# Swapping side chains in a minibinder against a DUF2199 protein

The target is a bacterial DUF2199 domain-containing protein.

Target sequence: MSYQCACCGETHQGLPDIGSAAPWPMYTIPEQEREQRVRLTKDTCVIDEQEFFVRGVLEIPVHGQEQTFGFGVWVSQSEDHFRCYQKHPDANDIGPFFGWLCTEIQIFAPTLSLKTKAHFQGNGLRPWIELEPTDHPLAVAQREGISLDRAWEIVHEYLPKK

Starting minibinder, 90 residues: MKEEIIKLLEEIIAILEKKNLEWEDRQEVRFKFYAVLPLLEKEEMERVIAELTEIGGNYSTAFSNLKDNPEAKEKVKELAKKLLEEWRKR

Co-folded model of the target and the binder:
């Protein structure tokens, strides 16, 4: 499905996903110390054998579209919940597990430490991240959706400029 | 952002005044610090991280030490109070 973008005037083929490479707490660690202190994979992060994070998807409905707009995000987990997920990475009957959002999404900032529940979907899908239903703009967006124009405005903030 | 920094620091201090800190309390303190740090000036943020590192041996362990170490708990609380006083003056 294609759309003419109000922001740039180009025709786009669907909405791209936007991702974050690591949980924000990793960036508080000096780069030269990260190899020793951080274990990062595409889907998990462990810091100092004490802080545990999983990657999930924060989806936002887009008005008039069947496709949602998604952010790849990181959320914290207790050690027990993290180990449960590691042991059963494709389970759909564990959780939902509480955590804190560890990704700053700049246009909704500040977003660090928003409270979350991670829903484990199975079928090779990453955890679906539900924000606590507060008045925070990101939580409102997740609950109520955004316009297509707003979705492309967000995408253009994250795309490299040519 | 001054108002949010002050609110977060007051909440951190209130939690740290509890006699016993459950796991949830310690995680609240940790994540409230993670929320406040990017709001600080860069040099200030780096100083706070360094002070927490000194308390815990590394940044991550400073909050784990709150469970069974009254000296660490008091040091984290005093750090938060000092920062709060500095921000109230601005």

Every structure and every effect on binding described here is predicted by computation rather than measured.

## E4F

What happens when the binder's Glu4, in helix 1, becomes phenylalanine?

Result: Predicted affinity holds level, and the starting design remains the baseline. Glu4 has no stable partner, whereas the new ring rests on the target's Pro110. Other contacts come and go, including a lost backbone hydrogen bond between binder Phe31 and target Ser113, so gains and losses may cancel.

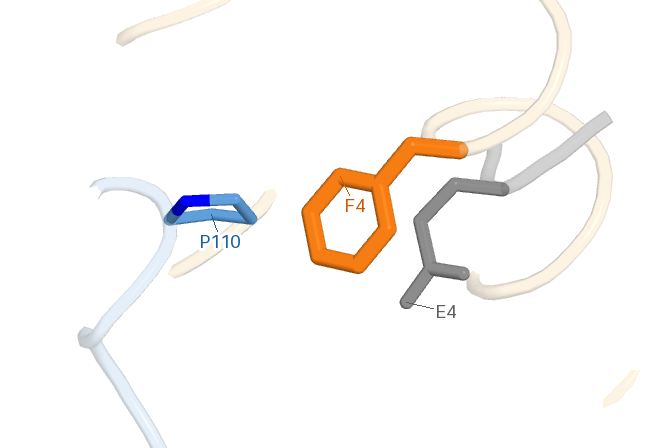
E4F beside target Pro110, with the old side chain in gray, the new one in orange and the target in blue. Each close-up shows one of several predicted models, with close polar atoms joined by dashes; the description keeps to bonds found in a majority of the models.

## P38A

How does alanine compare with proline at position 38, in the binder's helix 2?

Result: The swap is predicted to be tolerated but is not kept. Pro38 lies against the target's Trp24 and Leu112, while alanine reaches only Trp24. Touching Leu112 from here appears to be optional.

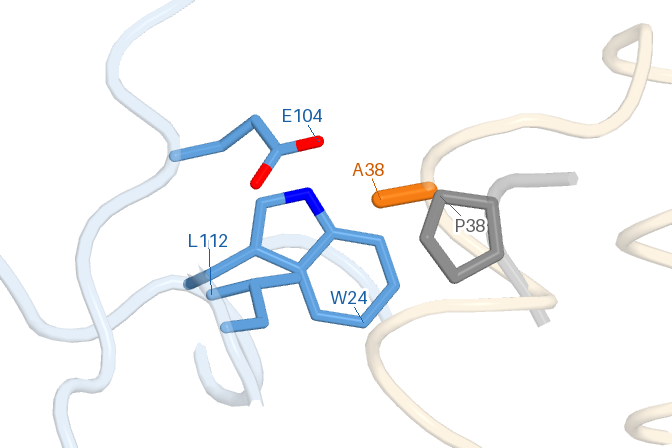
P38A with target Trp24, Glu104 and Leu112.

## Y34I+A35Q+N58D

What comes of two swaps in helix 2 together with one in a binder loop?

Result: Predicted affinity falls, and the baseline stands. The binder shifts on the target. Its Ile34 touches target Trp24 and Leu112 but lacks the tyrosine's hydrogen bond to Glu51. Binder Gln35 hydrogen-bonds to target Ser113, which alanine only grazes. Binder Asp58 forms a salt bridge with target Arg37 but also approaches the target's negatively charged Glu33. The loss cannot be assigned to any one swap.

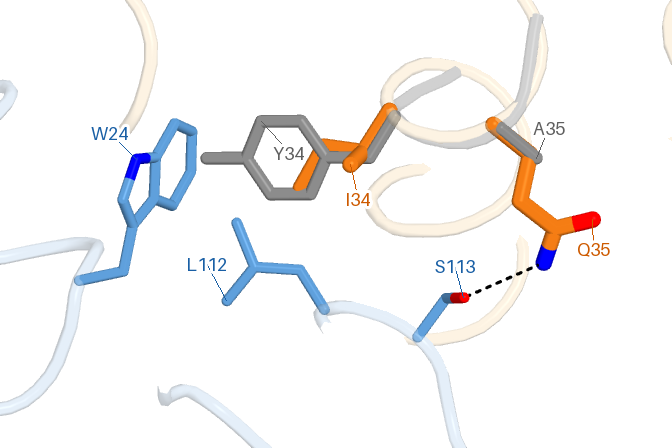
Y34I+A35Q with target Trp24, Leu112 and Ser113, the old binder overlaid on the new pose.

## Y34M

What if the binder's Tyr34 alone changes, to methionine?

Result: This candidate underperforms in silico and is dropped. Tyrosine sits against the target's Trp24, Pro25 and Glu51 and hydrogen-bonds to that glutamate. Methionine finds no lasting contact, and the binder adopts a different pose, suggesting that the tyrosine helps set its orientation.

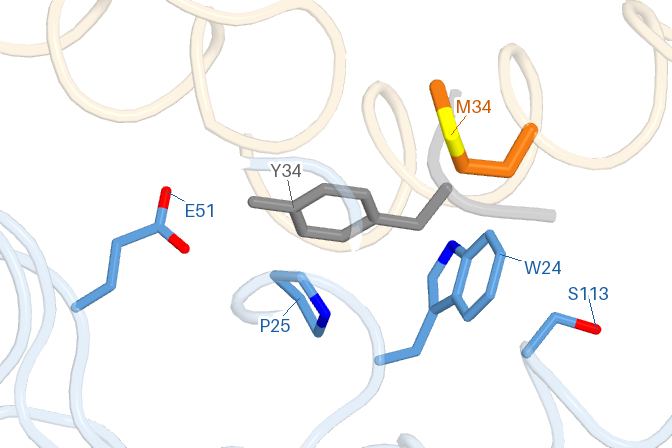
Y34M with target Trp24, Pro25, Glu51 and Ser113.

## E4Y

How does tyrosine fare in place of the binder's Glu4?

Result: Predicted affinity rises, and E4Y enters the baseline. Tyr4 leans on the target's Pro110, a common pairing of aromatic ring and proline that glutamate does not offer. Among other rearrangements, binder Trp23 meets target Trp100, and binder Tyr34 trades its packing against target Trp24 for a backbone hydrogen bond. Phenylalanine also reaches Pro110 without a gain, so the ring alone is not the explanation. The hydroxyl may matter, though it has no evident partner.

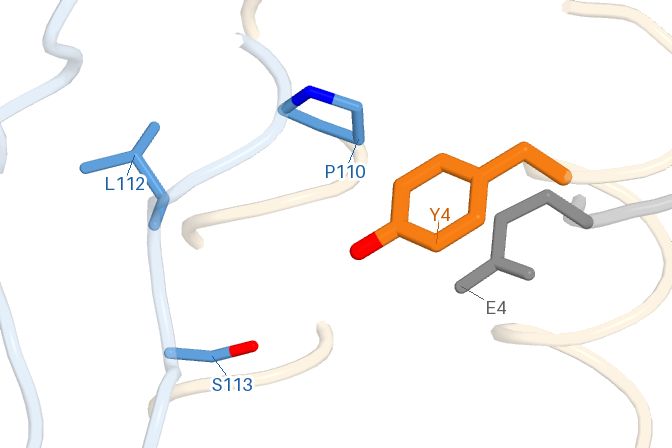
E4Y with target Pro110, Leu112 and Ser113.

## L37H

What does histidine do at position 37 of the binder's helix 2?

Result: The candidate is comparable by the score, so Leu37 stays. Leucine only brushes the target's Trp24 and Thr28 in the baseline. Histidine settles against Thr28, but that closer contact seems to add little.

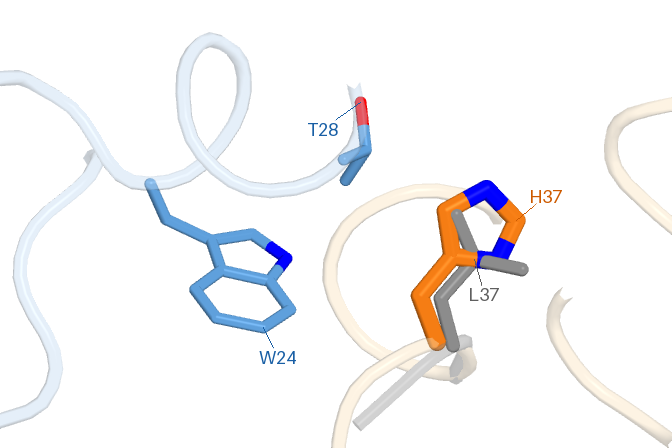
L37H with target Trp24 and Thr28.

## F31G

What follows when the binder's Phe31, in the middle of helix 2, becomes glycine?

Result: Predicted affinity falls steeply, and the swap is discarded. Phe31 nestles among the target's Phe53, Ser76, Trp100 and Cys102, and with glycine the binder cannot be placed reliably. Removing the side chain probably leaves this largely nonpolar patch uncovered, and glycine may also loosen the helix.

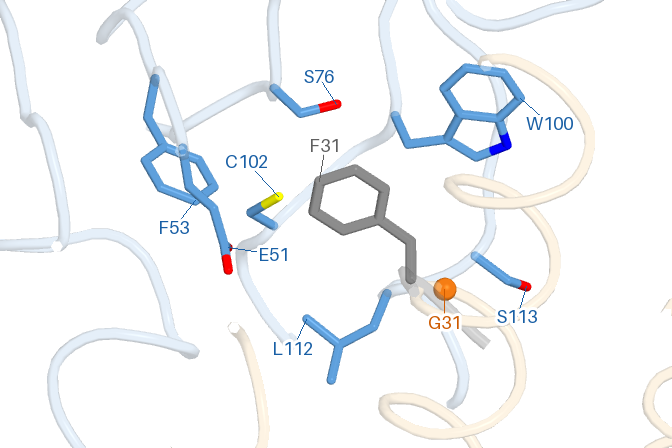
F31G with target Glu51, Phe53, Ser76, Trp100, Cys102, Leu112 and Ser113.

## Y34F

How does phenylalanine compare with tyrosine at binder position 34?

Result: It is inferior by the score, and tyrosine stays. Phe34 keeps the backbone hydrogen bond to target Trp24 and still covers Pro25 and Thr28, but neither touches nor hydrogen-bonds to target Glu51. Since only the hydroxyl is removed, its bond to Glu51 is the likely difference. Isoleucine and methionine cannot supply that bond either.

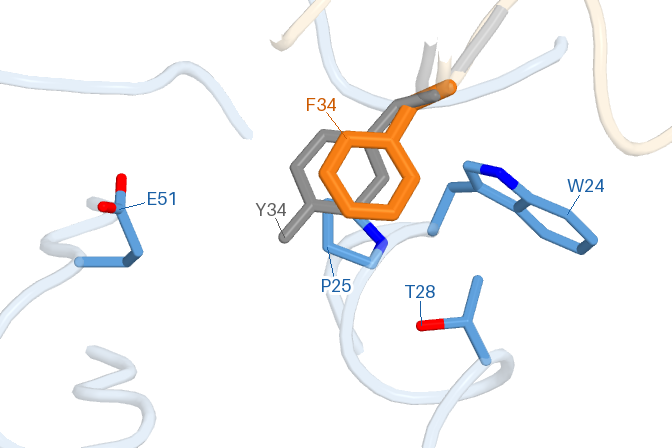
Y34F with target Trp24, Pro25, Thr28 and Glu51.

## E24Y+E28D+A35I

What is the effect of three swaps along the binder's helix 2?

Result: The set is predicted to be severely damaging and is not adopted. In the baseline, binder Glu24 lies on target Trp100, binder Glu28 forms a salt bridge with target Lys115, and binder Ala35 meets target Leu112. The candidate has no trustworthy bound arrangement to compare. Aspartate may be too short for the bridge, or isoleucine too bulky for its slot, but the effects cannot be separated here.

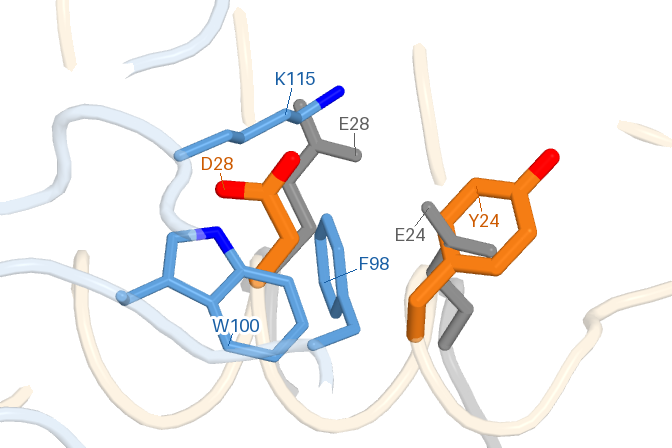
E24Y+E28D with target Phe98, Trp100 and Lys115.

## E24V

What if the binder's Glu24 alone becomes valine?

Result: Predicted affinity is essentially unchanged, and the baseline keeps glutamate. Both side chains rest on the target's Trp100, so a negative charge appears unnecessary at this position.

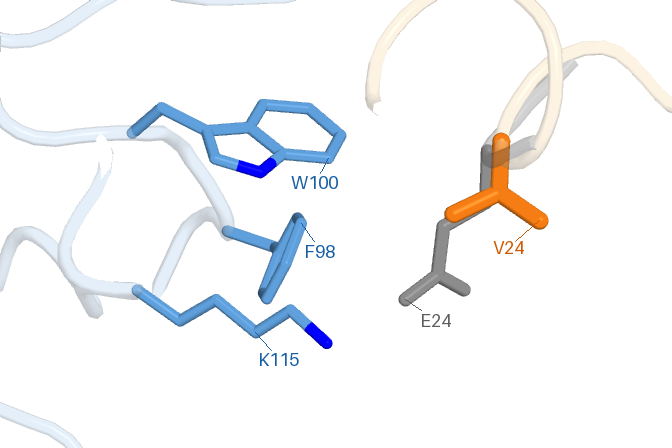
E24V with target Phe98, Trp100 and Lys115.

## P38D

How does the binder respond to aspartate in place of Pro38?

Result: It underperforms in silico, and proline stays. Asp38 preserves the contacts with target Trp24 and Leu112 and even adds a hydrogen bond to Trp24. However, it puts a negative charge near the target's Glu104, and binder Tyr34 loses its backbone hydrogen bond. Because neutral alanine is tolerated, repulsion is a likelier cause than the absence of proline.

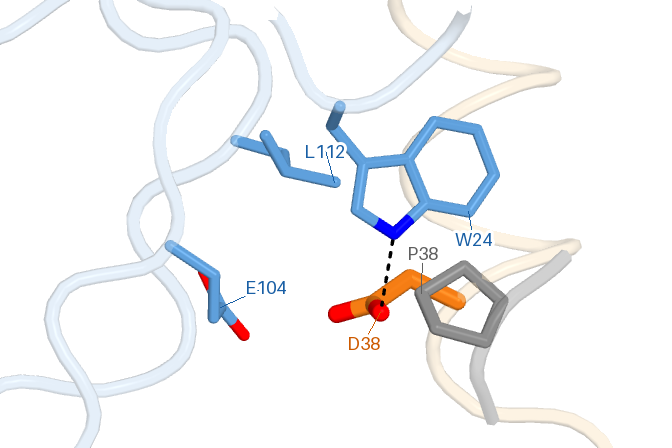
P38D with target Trp24, Glu104 and Leu112.

## Y34L+S60K+S64H

What happens when binder Tyr34 becomes leucine while two serines in helix 4 become lysine and histidine?

Result: The candidate is far inferior by the score and is set aside. Its position on the target is uncertain. All three original residues make hydrogen bonds: Tyr34 to target Trp24 and Glu51, Ser60 to target Asp48 and Glu51, and Ser64 to target Gln50. Disrupting this polar network plausibly explains the loss, though each swap's share is unknown.

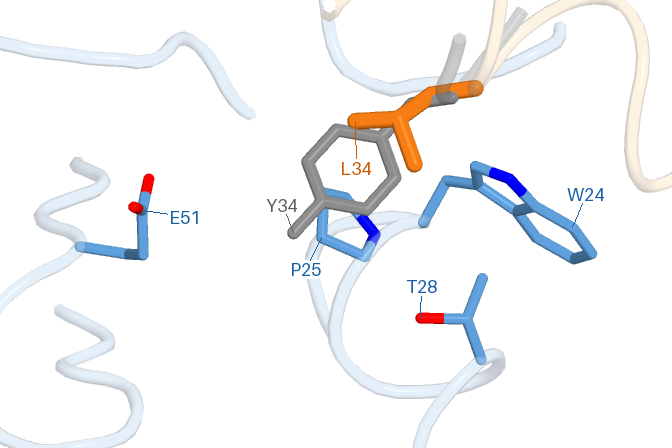
Y34L with target Trp24, Pro25, Thr28 and Glu51.

## E17S

What does serine do in place of Glu17, in the binder's helix 1?

Result: The swap is predicted to be advantageous and joins E4Y in the baseline. Neither side chain makes sustained contact with the target. Elsewhere, binder Tyr34 regains its packing against target Trp24, while binder Trp23 leaves target Trp100. These contacts do not explain the gain.

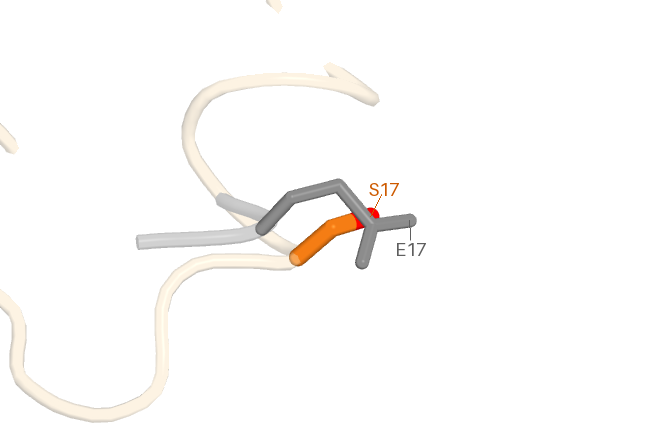
E17S, with no target residue near enough to be drawn.

## F31M

How does methionine compare with the binder's Phe31?

Result: The two perform about equally in silico, so the baseline is unchanged. Methionine keeps the contacts with target Ser76 and Trp100 and gives up Phe53 and Cys102, while binder Trp23 returns to Trp100. A long, flexible, nonpolar side chain apparently covers enough of the patch to stand in for the ring.

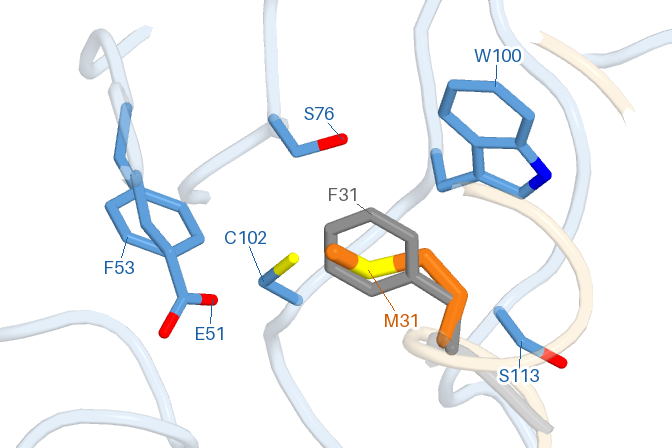
F31M with target Glu51, Phe53, Ser76, Trp100, Cys102 and Ser113.

## A35Q

What does glutamine at binder position 35 do on its own?

Result: Predicted affinity falls sharply, and alanine is retained. Ala35 sits against the target's Leu112, and with glutamine no dependable pose emerges. There is probably too little room for a longer side chain. The earlier candidate containing A35Q accommodates it in a shifted pose, which is consistent with crowding in the original one.

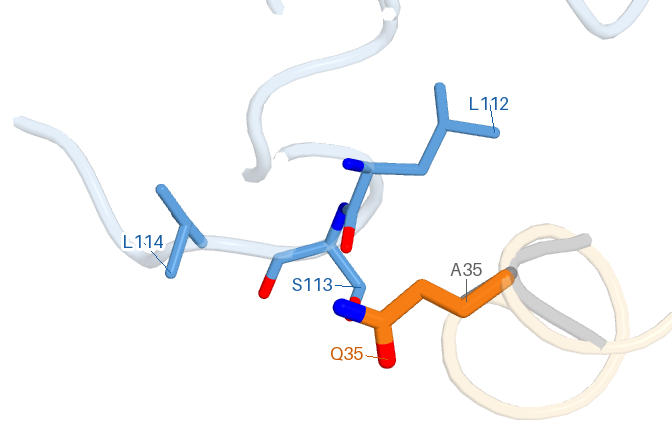
A35Q overlaid on the earlier design's pose, with target Leu112, Ser113 and Leu114.

## R30Y

What if tyrosine replaces Arg30 in the binder's helix 2?

Result: The swap is predicted to be highly damaging and is left behind. Arginine forms a salt bridge with the target's Glu51. Tyrosine still touches that residue and hydrogen-bonds to it, but a neutral hydroxyl seems a poor substitute for a positive charge. Binder Trp23, Phe31 and Tyr34 lose contacts too, so the disturbance appears to spread along the helix.

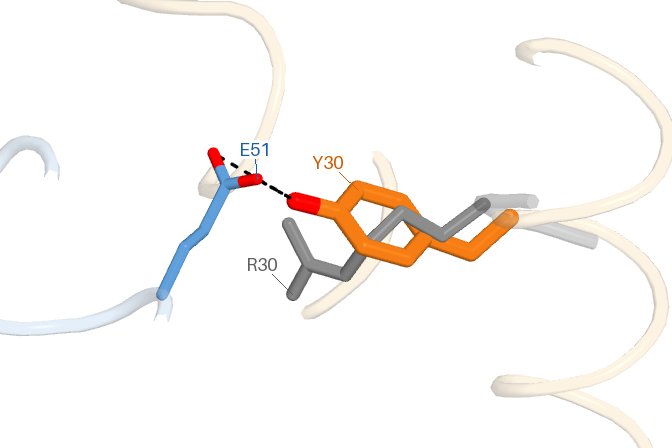
R30Y with target Glu51.

## F31V

How does valine fare in place of the binder's Phe31?

Result: It underperforms by a wide margin in silico and is not kept. Valine touches target Trp100 and Ser113 but misses Phe53, Ser76 and Cys102. The salt bridge from binder Glu28 to target Lys115 disappears, as do helix 3 contacts with target Trp24 and Thr28. Taken with glycine and methionine, this suggests that position 31 needs reach as well as nonpolar character.

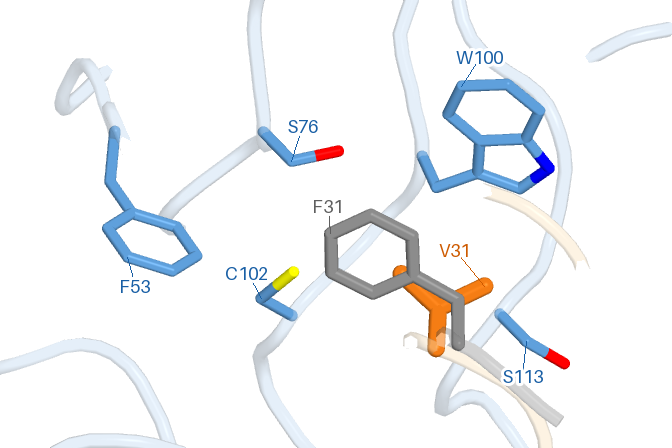
F31V with target Phe53, Ser76, Trp100, Cys102 and Ser113.

## F31M+P38K+Y59H

What comes of methionine and lysine in the binder's helix 2, together with histidine in helix 4?

Result: The combination outperforms the baseline in silico and replaces it. Binder Met31 lies against target Ser76, Trp100 and Ser113. Binder Lys38 keeps proline's contacts with target Trp24 and Leu112 and extends to Glu104, whose charge it complements. Binder Tyr59 only skims target Arg37, whereas His59 hydrogen-bonds to target Thr28 and also touches Ile29.

Since F31M alone is neutral, the gain may come from Lys38, His59 or the combination, but neither of those swaps is tested separately. It arrives despite some losses, including the hydrogen bond from binder Ser60 to target Asp48.

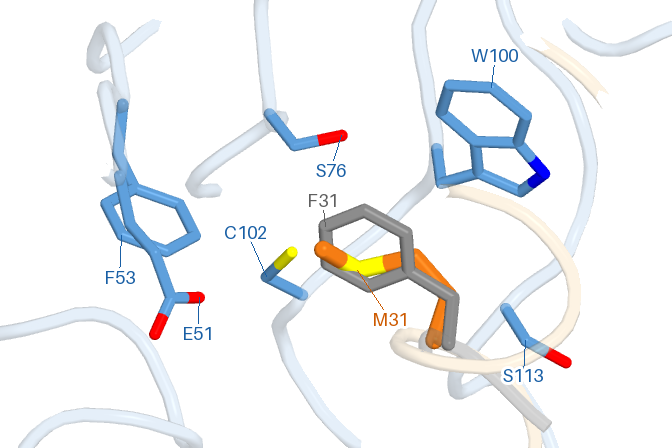
F31M with target Glu51, Phe53, Ser76, Trp100, Cys102 and Ser113.

## E4Y+E17S+F31M+P38K+Y59H

The best design overall carries these five swaps. It is far superior to the starting design by the score, and its interface is predicted with confidence.

Final sequence: MKEYIIKLLEEIIAILSKKNLEWEDRQEVRMKFYAVLKLLEKEEMERVIAELTEIGGNHSTAFSNLKDNPEAKEKVKELAKKLLEEWRKR

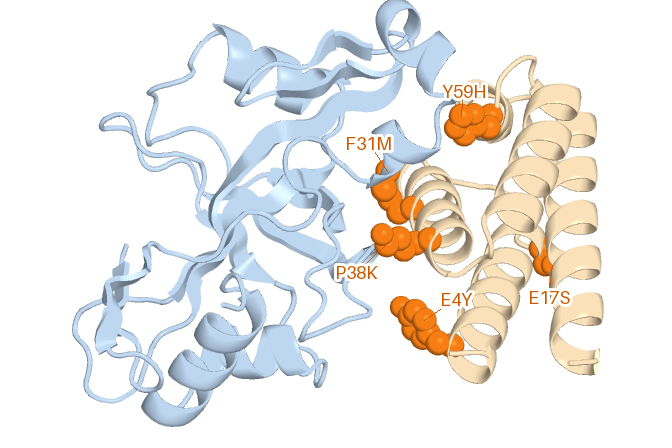
The whole final complex, with the target in pale blue, the binder in pale orange and the side chains that differ from the start as orange spheres.

## What this target wants from a binder

The predictions favor an interface carried by the binder's helix 2. Position 31 needs a large nonpolar side chain, phenylalanine or methionine, to cover target Ser76 and Trp100. The target's Glu51 is best served by both a salt bridge from binder Arg30 and a hydrogen bond from binder Tyr34. Position 35 does best as a small alanine against target Leu112.

Around that core, the favored design places binder Tyr4 on target Pro110, binder Lys38 near target Glu104, and binder His59 on target Thr28. It retains the salt bridge from binder Glu28 to target Lys115, and small polar side chains at binder positions 60 and 64 near target Gln50. Of these, only Tyr4 is isolated by a single swap. Binder Ser17 is also favored, for no clear structural reason, while positions 24 and 37 allow some variation.

The predictions argue against glycine or valine at binder position 31, losing the charge at 30 or the hydroxyl at 34, adding bulk at 35, and placing an acidic side chain at 38 beside the target's Glu104.